User: The target is a bacterial Nudix hydrolase domain-containing protein, and the binder is a nanobody of 123 residues.

Target sequence: MNWSLRRPAARVVLLDSSSRVFLMKGSDPMRPEKGTWWEIPGGGIEPGEKSADAARRELYEECGFDKVDVGPCIWTQYVEFDFAMYHFKSDEKIHVAYSETSGEWNPKGLEALEAAAFEDGKWWRIDELLESDEATLPQRLREFLPDIVKGDIPKEPIDISPIE

Starting nanobody: QVQLQESGGGLVQPGGSLRLSCAASGFTISEYFMNWVRQAPGEGREWVSSIRANDDNTNYADSVKGRFTIARDNVKNTLYLLMDSLKSDDTAVYYCARMDNPDDYTSRSKFSWGQGTQVTVSS

This is the structural model for those sequences.
């Protein structure tokens, strides 16, 4: 039986100067049969914290990136998912961010669940990602990412919640 | 049940044109992220083009940009790929693909695929 947790979260589409997107490889250590997926960095927004500041903090904590330009919120989503002992209900604000260099994944402050879950980080080319059928979080990443990569940033955040 | 059936492939000379069709059943095509993907013999899959759900935003691989056009007909529930200025490098089986929504947070993002249609560009 999972404990239910409702939270606001900030996530980030991090692009390098070659228009690659940074994703982390994750799994659920309590559900190994679900396999692995690739996800954008991010996590819970702390009380009083703006979503952009949370995105910047999470990039440093989860990935070790501190020389990034965090831009506007481009997407929102509502997602529910089970992870470890929890059922998450997450209200997400997703920012675009830019790095001038492609750093190695070097996490600096993973929480215990994250340390058990994340095993790799990779800079994906957009065409490589669109050819792949590997799981992604957000689920609709491939659908909305191409406009961001070509610089078509929406004036208002787009709701990318799963279609159901 | 979701079904996708491609047609319109064939043998064409370099510089020629083809129109591929993908008839969809079991779902409303305009409500899903739809793609064309191709696979040449002995090679991996190559994404060609996509069209977003509900807003008709389109994107293309650099290798086909300016030569190929993705479109859909919501009345016929059919996706198209209009291919102009075909080159030998375009020779492949072309697949129509719908991105499925998984039942939960599973690690598996799946495409529903058609059977493919062969395009052969030869002099």
């Amino acid at each position: 039986m999972n404990w239910s947790l409702r939270r606001p979260a900030a996530r980030v589409v991090l692009l390098d100067s070659s228009s690659r997107v940074f994703l982390m490889k994750g799994s659920d250590p309590m559900r190994p049969e679900k396999g692995t997926w690739w996800e954008i960095p991010g996590g819970g927004i702390e009380p009083g914290e703006k979503s952009a500041d949370a995105a910047r903090r999470e990039l440093y904590e989860e990935c070790g990136f501190d020389k990034v330009d965090v831009g506007p919120c481009i997407w929102t989503q509502y997602v529910e998912f089970d992870f470890a002992m929890y059922h998450f209900k997450s209200d997400e604000k997703i920012h675009v961010a830019y790095s001038e260099t492609s750093g190695e994944w070097n996490p600096k402050g993973l929480e215990a669940l994250e340390a058990a879950a994340f095993e790799d980080g990779k800079w994906w080319r957009i065409d490589e990602l669109l050819e792949s059928d590997e799981a992604t979080l957000p689920q609709r990443l491939r659908e909305f990412l191409p406009d961001i990569v070509k610089g078509d940033i929406p004036k208002e955040p787009i709701d990318i919640s799963p279609i159901e | 049940q979701v079904q996708l059936q491609e047609s319109g492939g064939g043998l064409v000379q370099p510089g020629g044109s083809l129109r591929l069709s993908c008839a969809a059943s079991g779902f409303t095509i305009s409500e899903y992220f739809m793609n064309w993907v191709r696979q040449a013999p002995g090679e991996g899959r190559e994404w060609v083009s996509s069209i977003r759900a509900n807003d008709d935003n389109t994107n293309y691989a650099d290798s086909v940009k300016g030569r190929f056009t993705i479109a859909r007909d919501n009345v016929k529930n059919t996706l198209y790929l209009l291919m102009d200025s075909l080159k030998s490098d375009d020779t492949a089986v072309y697949y129509c693909a719908r991105m499925d929504n998984p039942d939960d947070y599973t690690s598996r993002s799946k495409f529903s695929w058609g059977q493919g249609t062969q395009v052969t560009v030869s002099s």

What is the site like?

Advisor: It combines helices, strands and loops. The target offers acidic side chains such as Glu131, Asp133, Glu143 and Asp147, basic ones such as Lys34 and Arg142, and nonpolar ones such as Trp37, Phe81 and Leu130. Numbering is sequential along each chain, not by an antibody scheme. All structures and binding changes here are computed predictions, not observations.

User: The nanobody's Ala53, in CDR2, makes a backbone hydrogen bond to target Glu143. Does Ala53 to Lys improve recognition of the target?

Advisor: No, predicted recognition worsens greatly, and the starting design remains the incumbent, the best so far. No reliable pose emerges, so new contacts are unknown. A long, charged side chain may be hard to accommodate here.

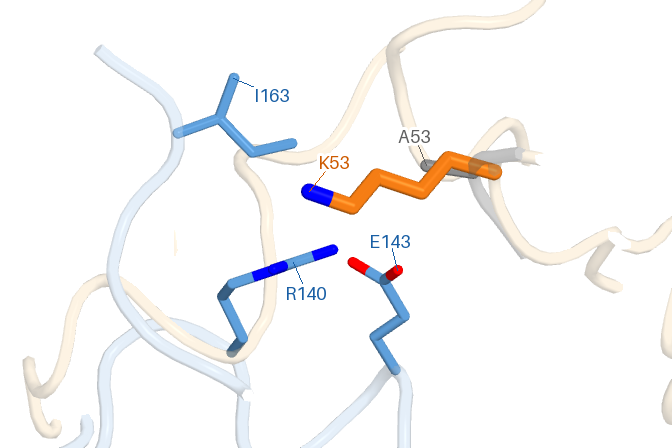
Ala53 to Lys, overlaid on the earlier pose near target Arg140, Glu143 and Ile163, with the old side chain gray, the new one orange and target residues blue. In every panel, a dashed line is a polar contact in that particular model; only those that persist from model to model count as bonds in the text.

User: Asn59 in CDR2 rests on target Pro146 and hydrogen-bonds to Lys150, while Ser107 in CDR3 grazes target Lys34 and Ala135. How do Asn59 to Tyr and Ser107 to Thr alter the interaction?

Advisor: The predicted interaction is greatly diminished. The candidate cannot be placed with confidence. Losing the amide's hydrogen bond is a plausible cost, but neither substitution is tested alone.

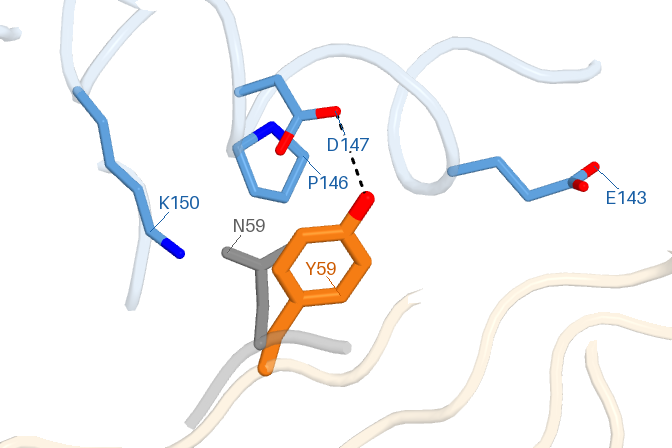
Asn59 to Tyr, with target Glu143, Pro146, Asp147 and Lys150.

User: Phe111 in CDR3 lies against target Asp133. Does Phe111 to Lys weaken the interaction?

Advisor: No, the modelled interaction is essentially unaffected, so the incumbent stays. The lysine hydrogen-bonds to the backbone of target Glu131. Framework Arg45 moves its salt bridge from target Asp133 to Glu131, and framework Trp47 reaches target Asp127, but binder Asp104 loses its bridge to target Lys34. Gains and losses appear to cancel.

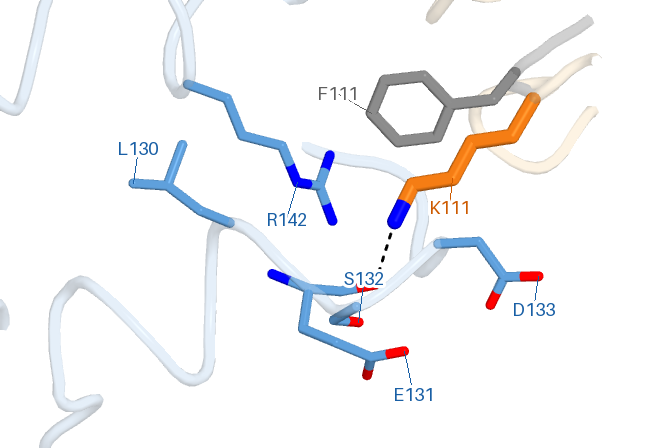
Phe111 to Lys, with target Leu130 through Asp133 and Arg142.

User: Asp104 in CDR3 has that salt bridge, plus a backbone hydrogen bond to target Gln139. Would Asp104 to Trp leave the nanobody binding any differently?

Advisor: Yes, it is expected to bind more weakly. Its pose is uncertain, but a bulky, neutral indole cannot pair charges with a lysine, which may explain the decline.

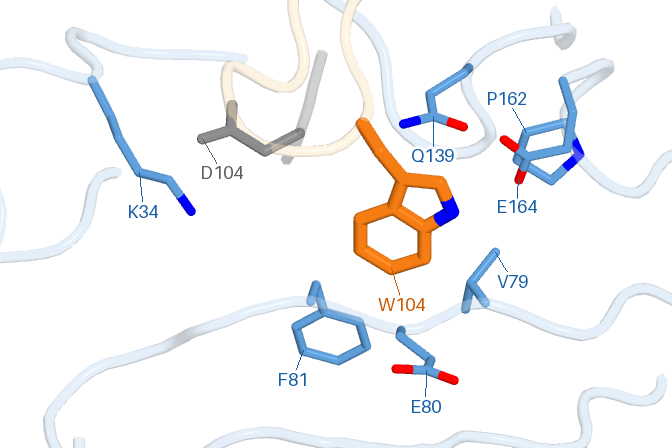
Asp104 to Trp, with target residues including Lys34, Phe81 and Gln139.

User: Arg52 in CDR2 contacts target Glu143 and Phe144 and forms a salt bridge with Asp147. What does Arg52 to Ile do to the strength of the complex?

Advisor: Nothing notable in the prediction, and it is not kept. Isoleucine retains both packing contacts without the bridge, suggesting that arginine's hydrocarbon stem does much of the work. Elsewhere, binder Arg108 replaces Arg45 as the partner of target Asp133.

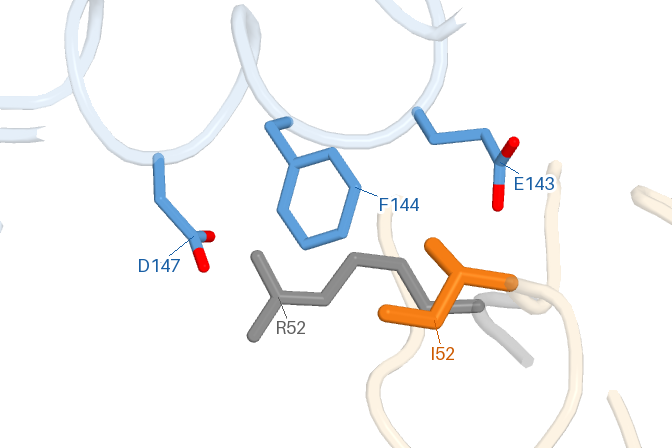
Arg52 to Ile, with target Glu143, Phe144 and Asp147.

User: Glu31 in CDR1 only brushes target Ile163, as Ser107 does target Lys34 and Ala135. Is the candidate with Glu31 to Trp and Ser107 to Tyr a stronger binder than the incumbent?

Advisor: No, it is predicted to be far weaker. There is no dependable structure to explain why. One or both rings may lack room, since light contact need not mean empty space.

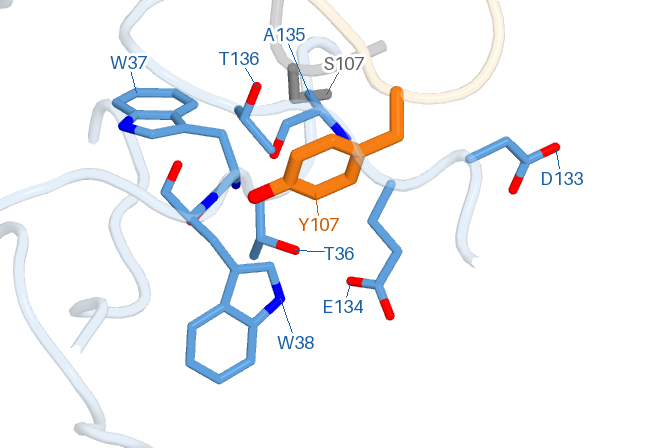
Ser107 to Tyr, overlaid on the earlier pose near target Trp37, Asp133 and Ala135.

User: Phe33 in CDR1 sits against target Arg142 and Glu143, and Asn57 in CDR2 hydrogen-bonds to target Asp147. Do Phe33 to Tyr and Asn57 to Tyr improve recognition?

Advisor: No, computed recognition worsens. The binding geometry is unresolved, and either the added hydroxyl at 33 or the added bulk at 57 could be responsible.

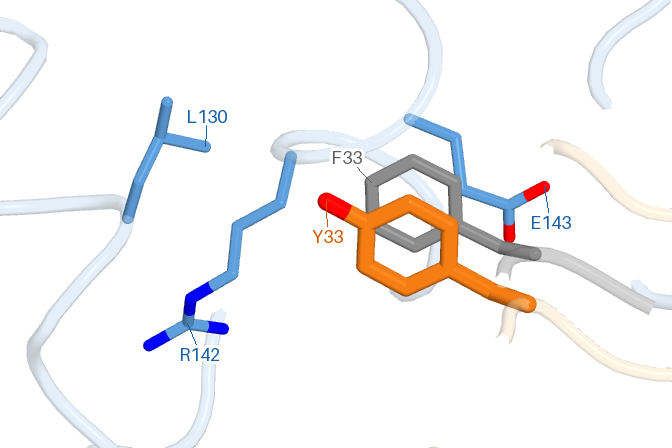
Phe33 to Tyr, with target Leu130, Arg142 and Glu143.

User: How does Phe33 to Ala alone, removing the ring that meets target Arg142 and Glu143, alter the interaction?

Advisor: The predicted interaction is diminished. No trustworthy pose results, but a methyl group probably cannot cover the hydrocarbon portions of those charged side chains as the ring does.

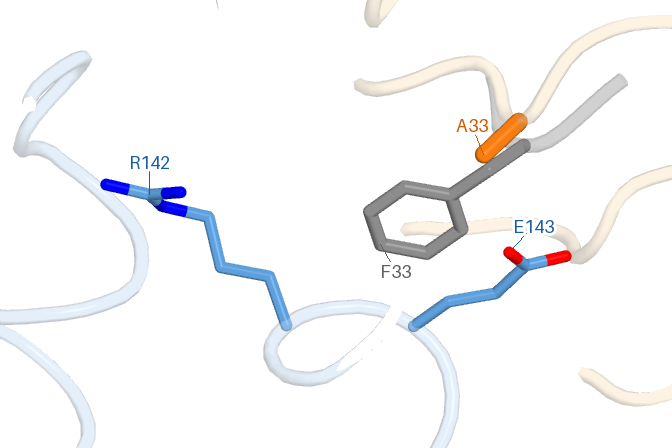
Phe33 to Ala, with target Arg142 and Glu143.

User: Pro102 in CDR3 leans on target Gln139. Does Pro102 to His weaken the interaction?

Advisor: No, the modelled interaction tightens, and this candidate becomes the incumbent. His102 makes a backbone hydrogen bond to target Gln139 while binder Asp104 loses its own, and binder Tyr105 gains contact with target Trp37. The benefit may come from the loop resettling more than from the imidazole itself.

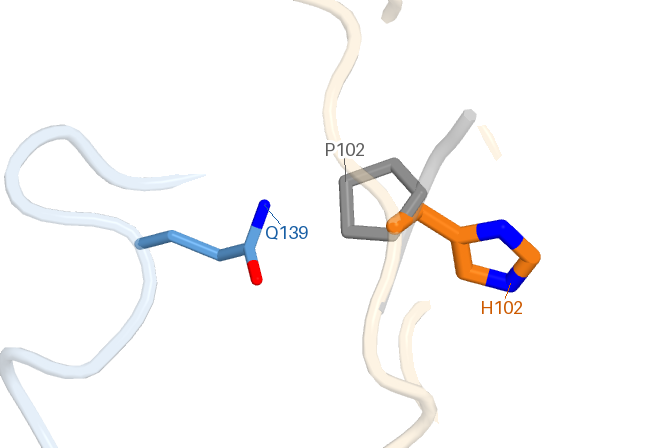
Pro102 to His, with target Gln139.

User: Asn57 bonds to target Asp147, and Asp103 in CDR3 scarcely reaches target Gln139. Would Asn57 to Ser with Asp103 to Gln change binding?

Advisor: No, predicted binding is essentially the same, and neither is carried forward. Serine preserves the hydrogen bond, and Gln103 only skims target Gln139 and Glu164, so both seem to fill the old roles. Binder Ser109 gains hydrogen bonds to target Arg142 and the Glu134 backbone, without evident benefit.

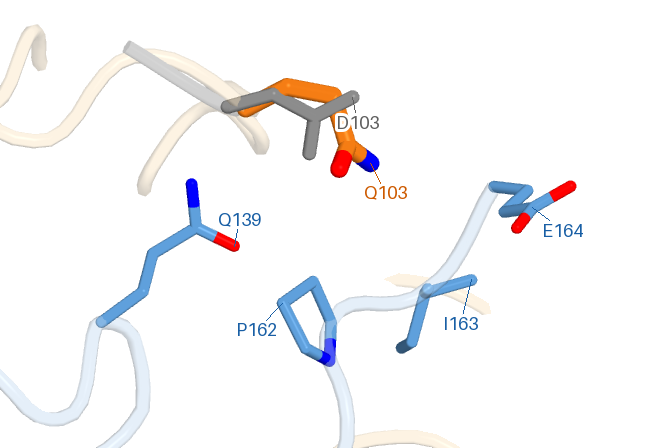
Asp103 to Gln, with target Gln139 and Pro162 through Glu164.

User: In CDR3, Asn101 lightly touches target Gln139 and Ile163, and Thr106 contacts target Lys34. What do Asn101 to Tyr and Thr106 to Asn do to the strength of the complex?

Advisor: They strengthen it in the prediction, and both join His102 in the incumbent. Tyr101 lies against target Arg140 and Ile163 and hydrogen-bonds to Glu143, while Asn106 keeps the contact with target Lys34. A ring with a polar tip plausibly suits this mixed surface, though the gain belongs to the pair.

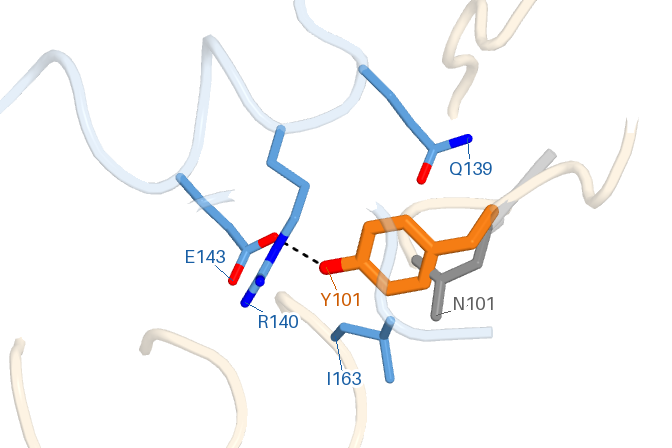
Asn101 to Tyr, with target Gln139, Arg140, Glu143 and Ile163.

User: Phe33 now contacts target Leu130, Arg142 and Glu143, and Tyr105 in CDR3 meets target Phe81 and Asp82. Is the candidate with Phe33 to Arg and Tyr105 to His a stronger binder?

Advisor: No, it is expected to be much weaker. Its placement is unclear. Arginine may be repelled by target Arg142, and histidine offers less surface for packing, but their effects cannot be separated.

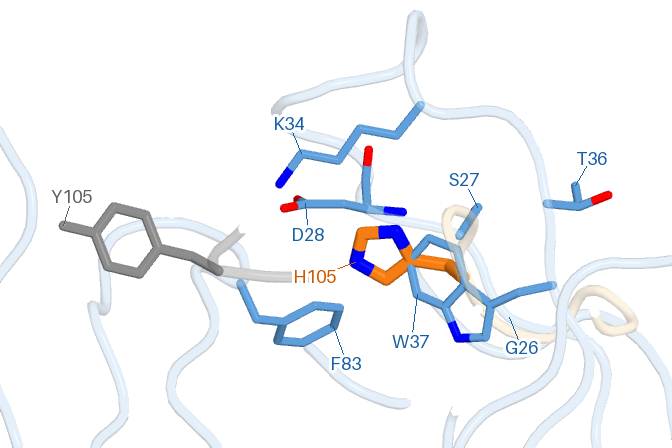
Tyr105 to His, overlaid on the earlier pose near target Lys34, Trp37 and Phe83.

User: Phe33 has those same contacts, and Ala53 now just grazes target Arg140, Glu143 and Ile163. Do Phe33 to Lys and Ala53 to Asn improve recognition?

Advisor: No, predicted recognition worsens sharply. Again no convincing pose appears. Trading the ring for a positive charge beside target Arg142 is a likely problem, although Asn53 may contribute.

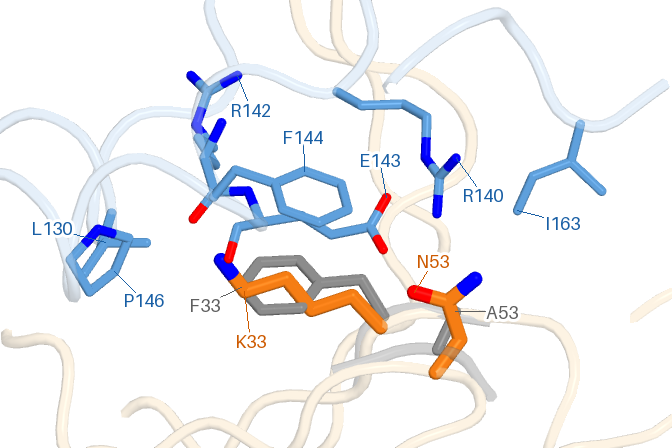
Phe33 to Lys and Ala53 to Asn, overlaid on the earlier pose near target Leu130, Arg142, Glu143 and Ile163.

User: How does Phe33 to Ala alter the interaction in this incumbent, where the ring spans target Leu130, Arg142 and Glu143?

Advisor: The computed interaction is diminished. Alanine reaches only target Glu143, and binder Tyr101 loses contact with target Arg140. This supports the inference that the ring's packing matters, apart from any penalty for adding charge.

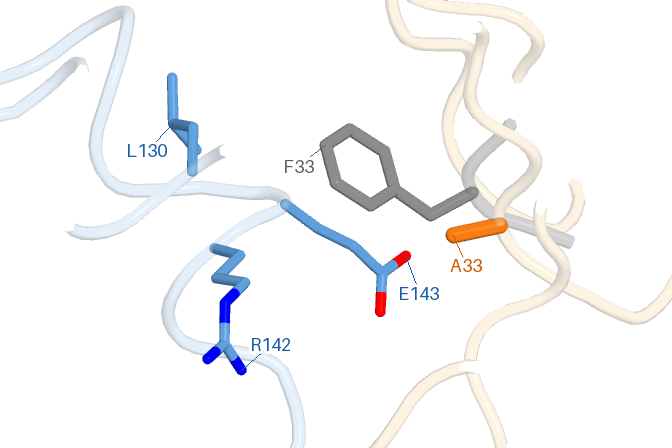
Phe33 to Ala, with target Leu130, Arg142 and Glu143.

User: Tyr105 rests on target Phe81 and Asp82, and Phe111 now on target Arg142. Do Tyr105 to Leu and Phe111 to Glu weaken the interaction?

Advisor: Yes, they are predicted to weaken it greatly. No new contacts can be assigned. Glutamate may be repelled by target Glu131 and Asp133, and leucine may be a poor replacement for aromatic packing.

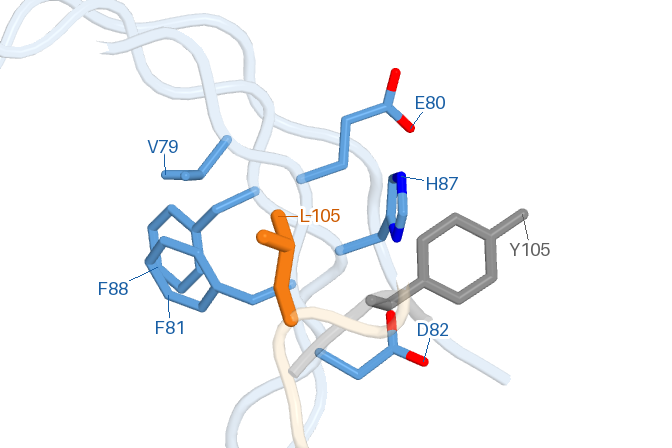
Tyr105 to Leu, overlaid on the earlier pose near target Val79, Phe81 and Asp82.

User: Ala53 sits at the fringe of target Arg140, Glu143 and Ile163, while Ser109 in CDR3 has no consistent partner. Would Ala53 to Tyr with Ser109 to Val change binding?

Advisor: Yes, modelled binding is weaker. Tyr53 meets target Ile163, and Val109 lies against target Asp133 with a hydrogen bond between their backbones. Binder Asp104, Asn106 and Arg108 gain contacts with target Lys34, Trp37 and Asp133, respectively. However, binder Arg45, Lys110 and Phe111 lose theirs with target Asp133, Ala135 and Arg142. These exchanges do not clearly explain the decline.

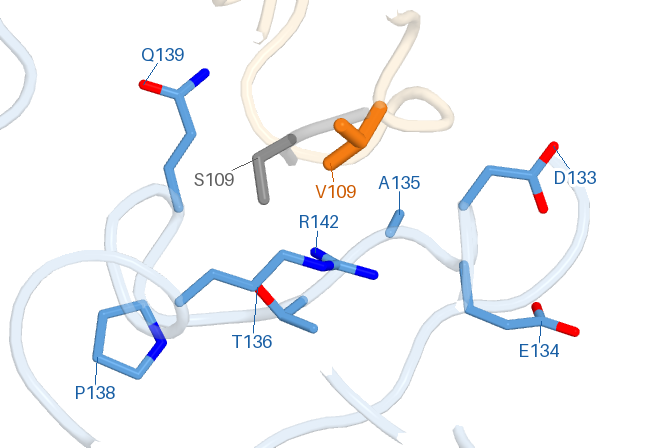
Ser109 to Val, with target residues including Asp133, Ala135 and Arg142.

User: His102 has its backbone bond to target Gln139, and Phe111 contacts target Arg142. What do His102 to Pro and Phe111 to Lys do to the strength of the complex?

Advisor: They greatly strengthen the predicted complex, making this the incumbent. The pose shifts, and Lys111 hydrogen-bonds to the backbones of target Leu130, Glu131 and Ser132 while forming a salt bridge with Asp133. Pro102 keeps the bond to target Gln139. Binder Arg45 and Asp104 gain bridges to target Glu131 and Lys34, while binder Tyr101 and Lys110 lose contact with target Ile163 and Ala135.

Lysine's ammonium group suits a cluster of backbone carbonyls beside a carboxylate. Yet the same substitution makes little difference in the starting design, which also has Pro102, so its value probably depends on Tyr101, Asn106 or both.

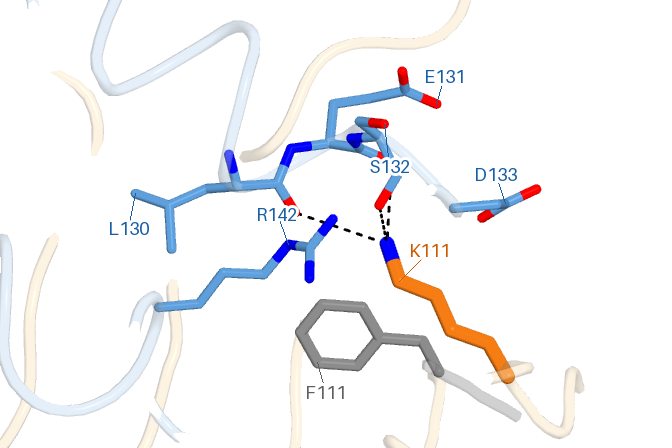
Phe111 to Lys, with target Leu130 through Asp133 and Arg142.

User: Arg52 still meets target Glu143, Phe144 and Asp147. Arg108 in CDR3 hydrogen-bonds to the backbones of target Glu33 and Lys34 and lies along Lys34 and Gly35. Is the candidate with Arg52 to Val and Arg108 to Phe a stronger binder?

Advisor: No, it is predicted to be far weaker, and the incumbent stands. Its pose is unreliable. The earlier tolerance of isoleucine at 52 casts suspicion on Phe108, whose side chain cannot donate a hydrogen bond, but valine is shorter and the surrounding design differs.

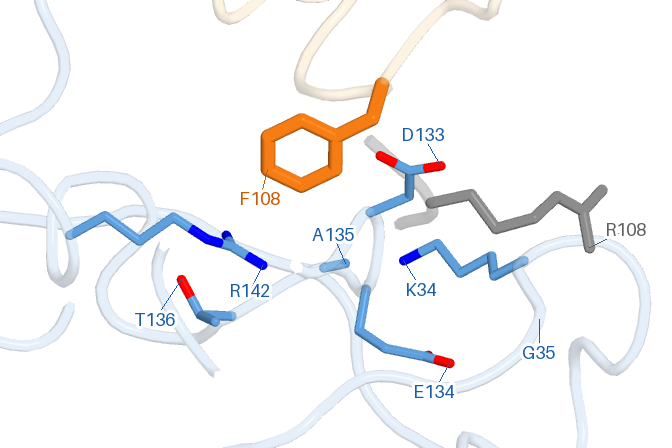
Arg108 to Phe, overlaid on the earlier pose near target Lys34, Gly35 and Asp133.

User: Which design ranks best overall?

Advisor: The one carrying Asn101 to Tyr, Thr106 to Asn and Phe111 to Lys, with position 102 back to proline. It is predicted to bind far better than the start, with a confidently modelled interface.

Its sequence: QVQLQESGGGLVQPGGSLRLSCAASGFTISEYFMNWVRQAPGEGREWVSSIRANDDNTNYADSVKGRFTIARDNVKNTLYLLMDSLKSDDTAVYYCARMDYPDDYNSRSKKSWGQGTQVTVSS

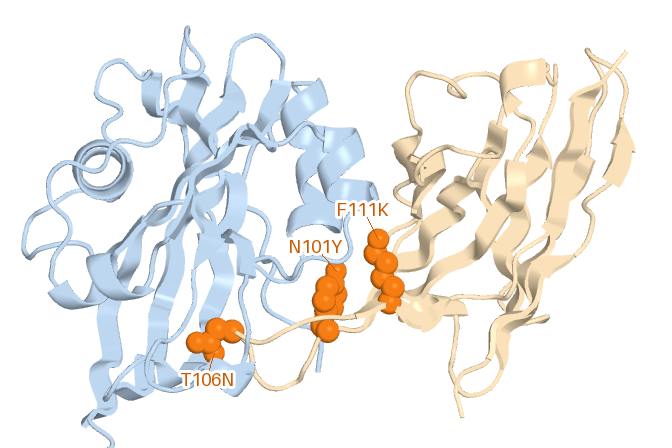
The whole final complex, with the target pale blue, the binder pale orange and side chains that differ from the start as orange spheres.

User: What does this target want from a binder?

Advisor: The predictions favor three CDR3 residues in combination: Tyr101 for packing and hydrogen bonding at target Glu143, a compact polar Asn106 between target Lys34 and the Asp82 backbone, and a positive Lys111 at the carbonyls beside target Asp133. Around them, acidic Asp104 pairs with target Lys34, aromatic Tyr105 covers target Val79, Phe81 and Leu137, and Arg108 holds the backbone of target Glu33 and Lys34.

Elsewhere, they favor keeping the Phe33 ring against target Arg142 and Glu143, framework Arg45 and Trp47 near target Glu131, and Asn59 at target Lys150. Position 52 appears to need packing more than charge, and position 57 accepts a small hydrogen-bonding side chain, asparagine or serine.

They disfavor alanine at 33, lysine at 53 and tryptophan at 104. On the less certain evidence of paired substitutions, they also discourage positive charge at 33, negative charge at 111, replacing Tyr105, and aromatic rings at 31, 53, 57, 59, 107 or 108.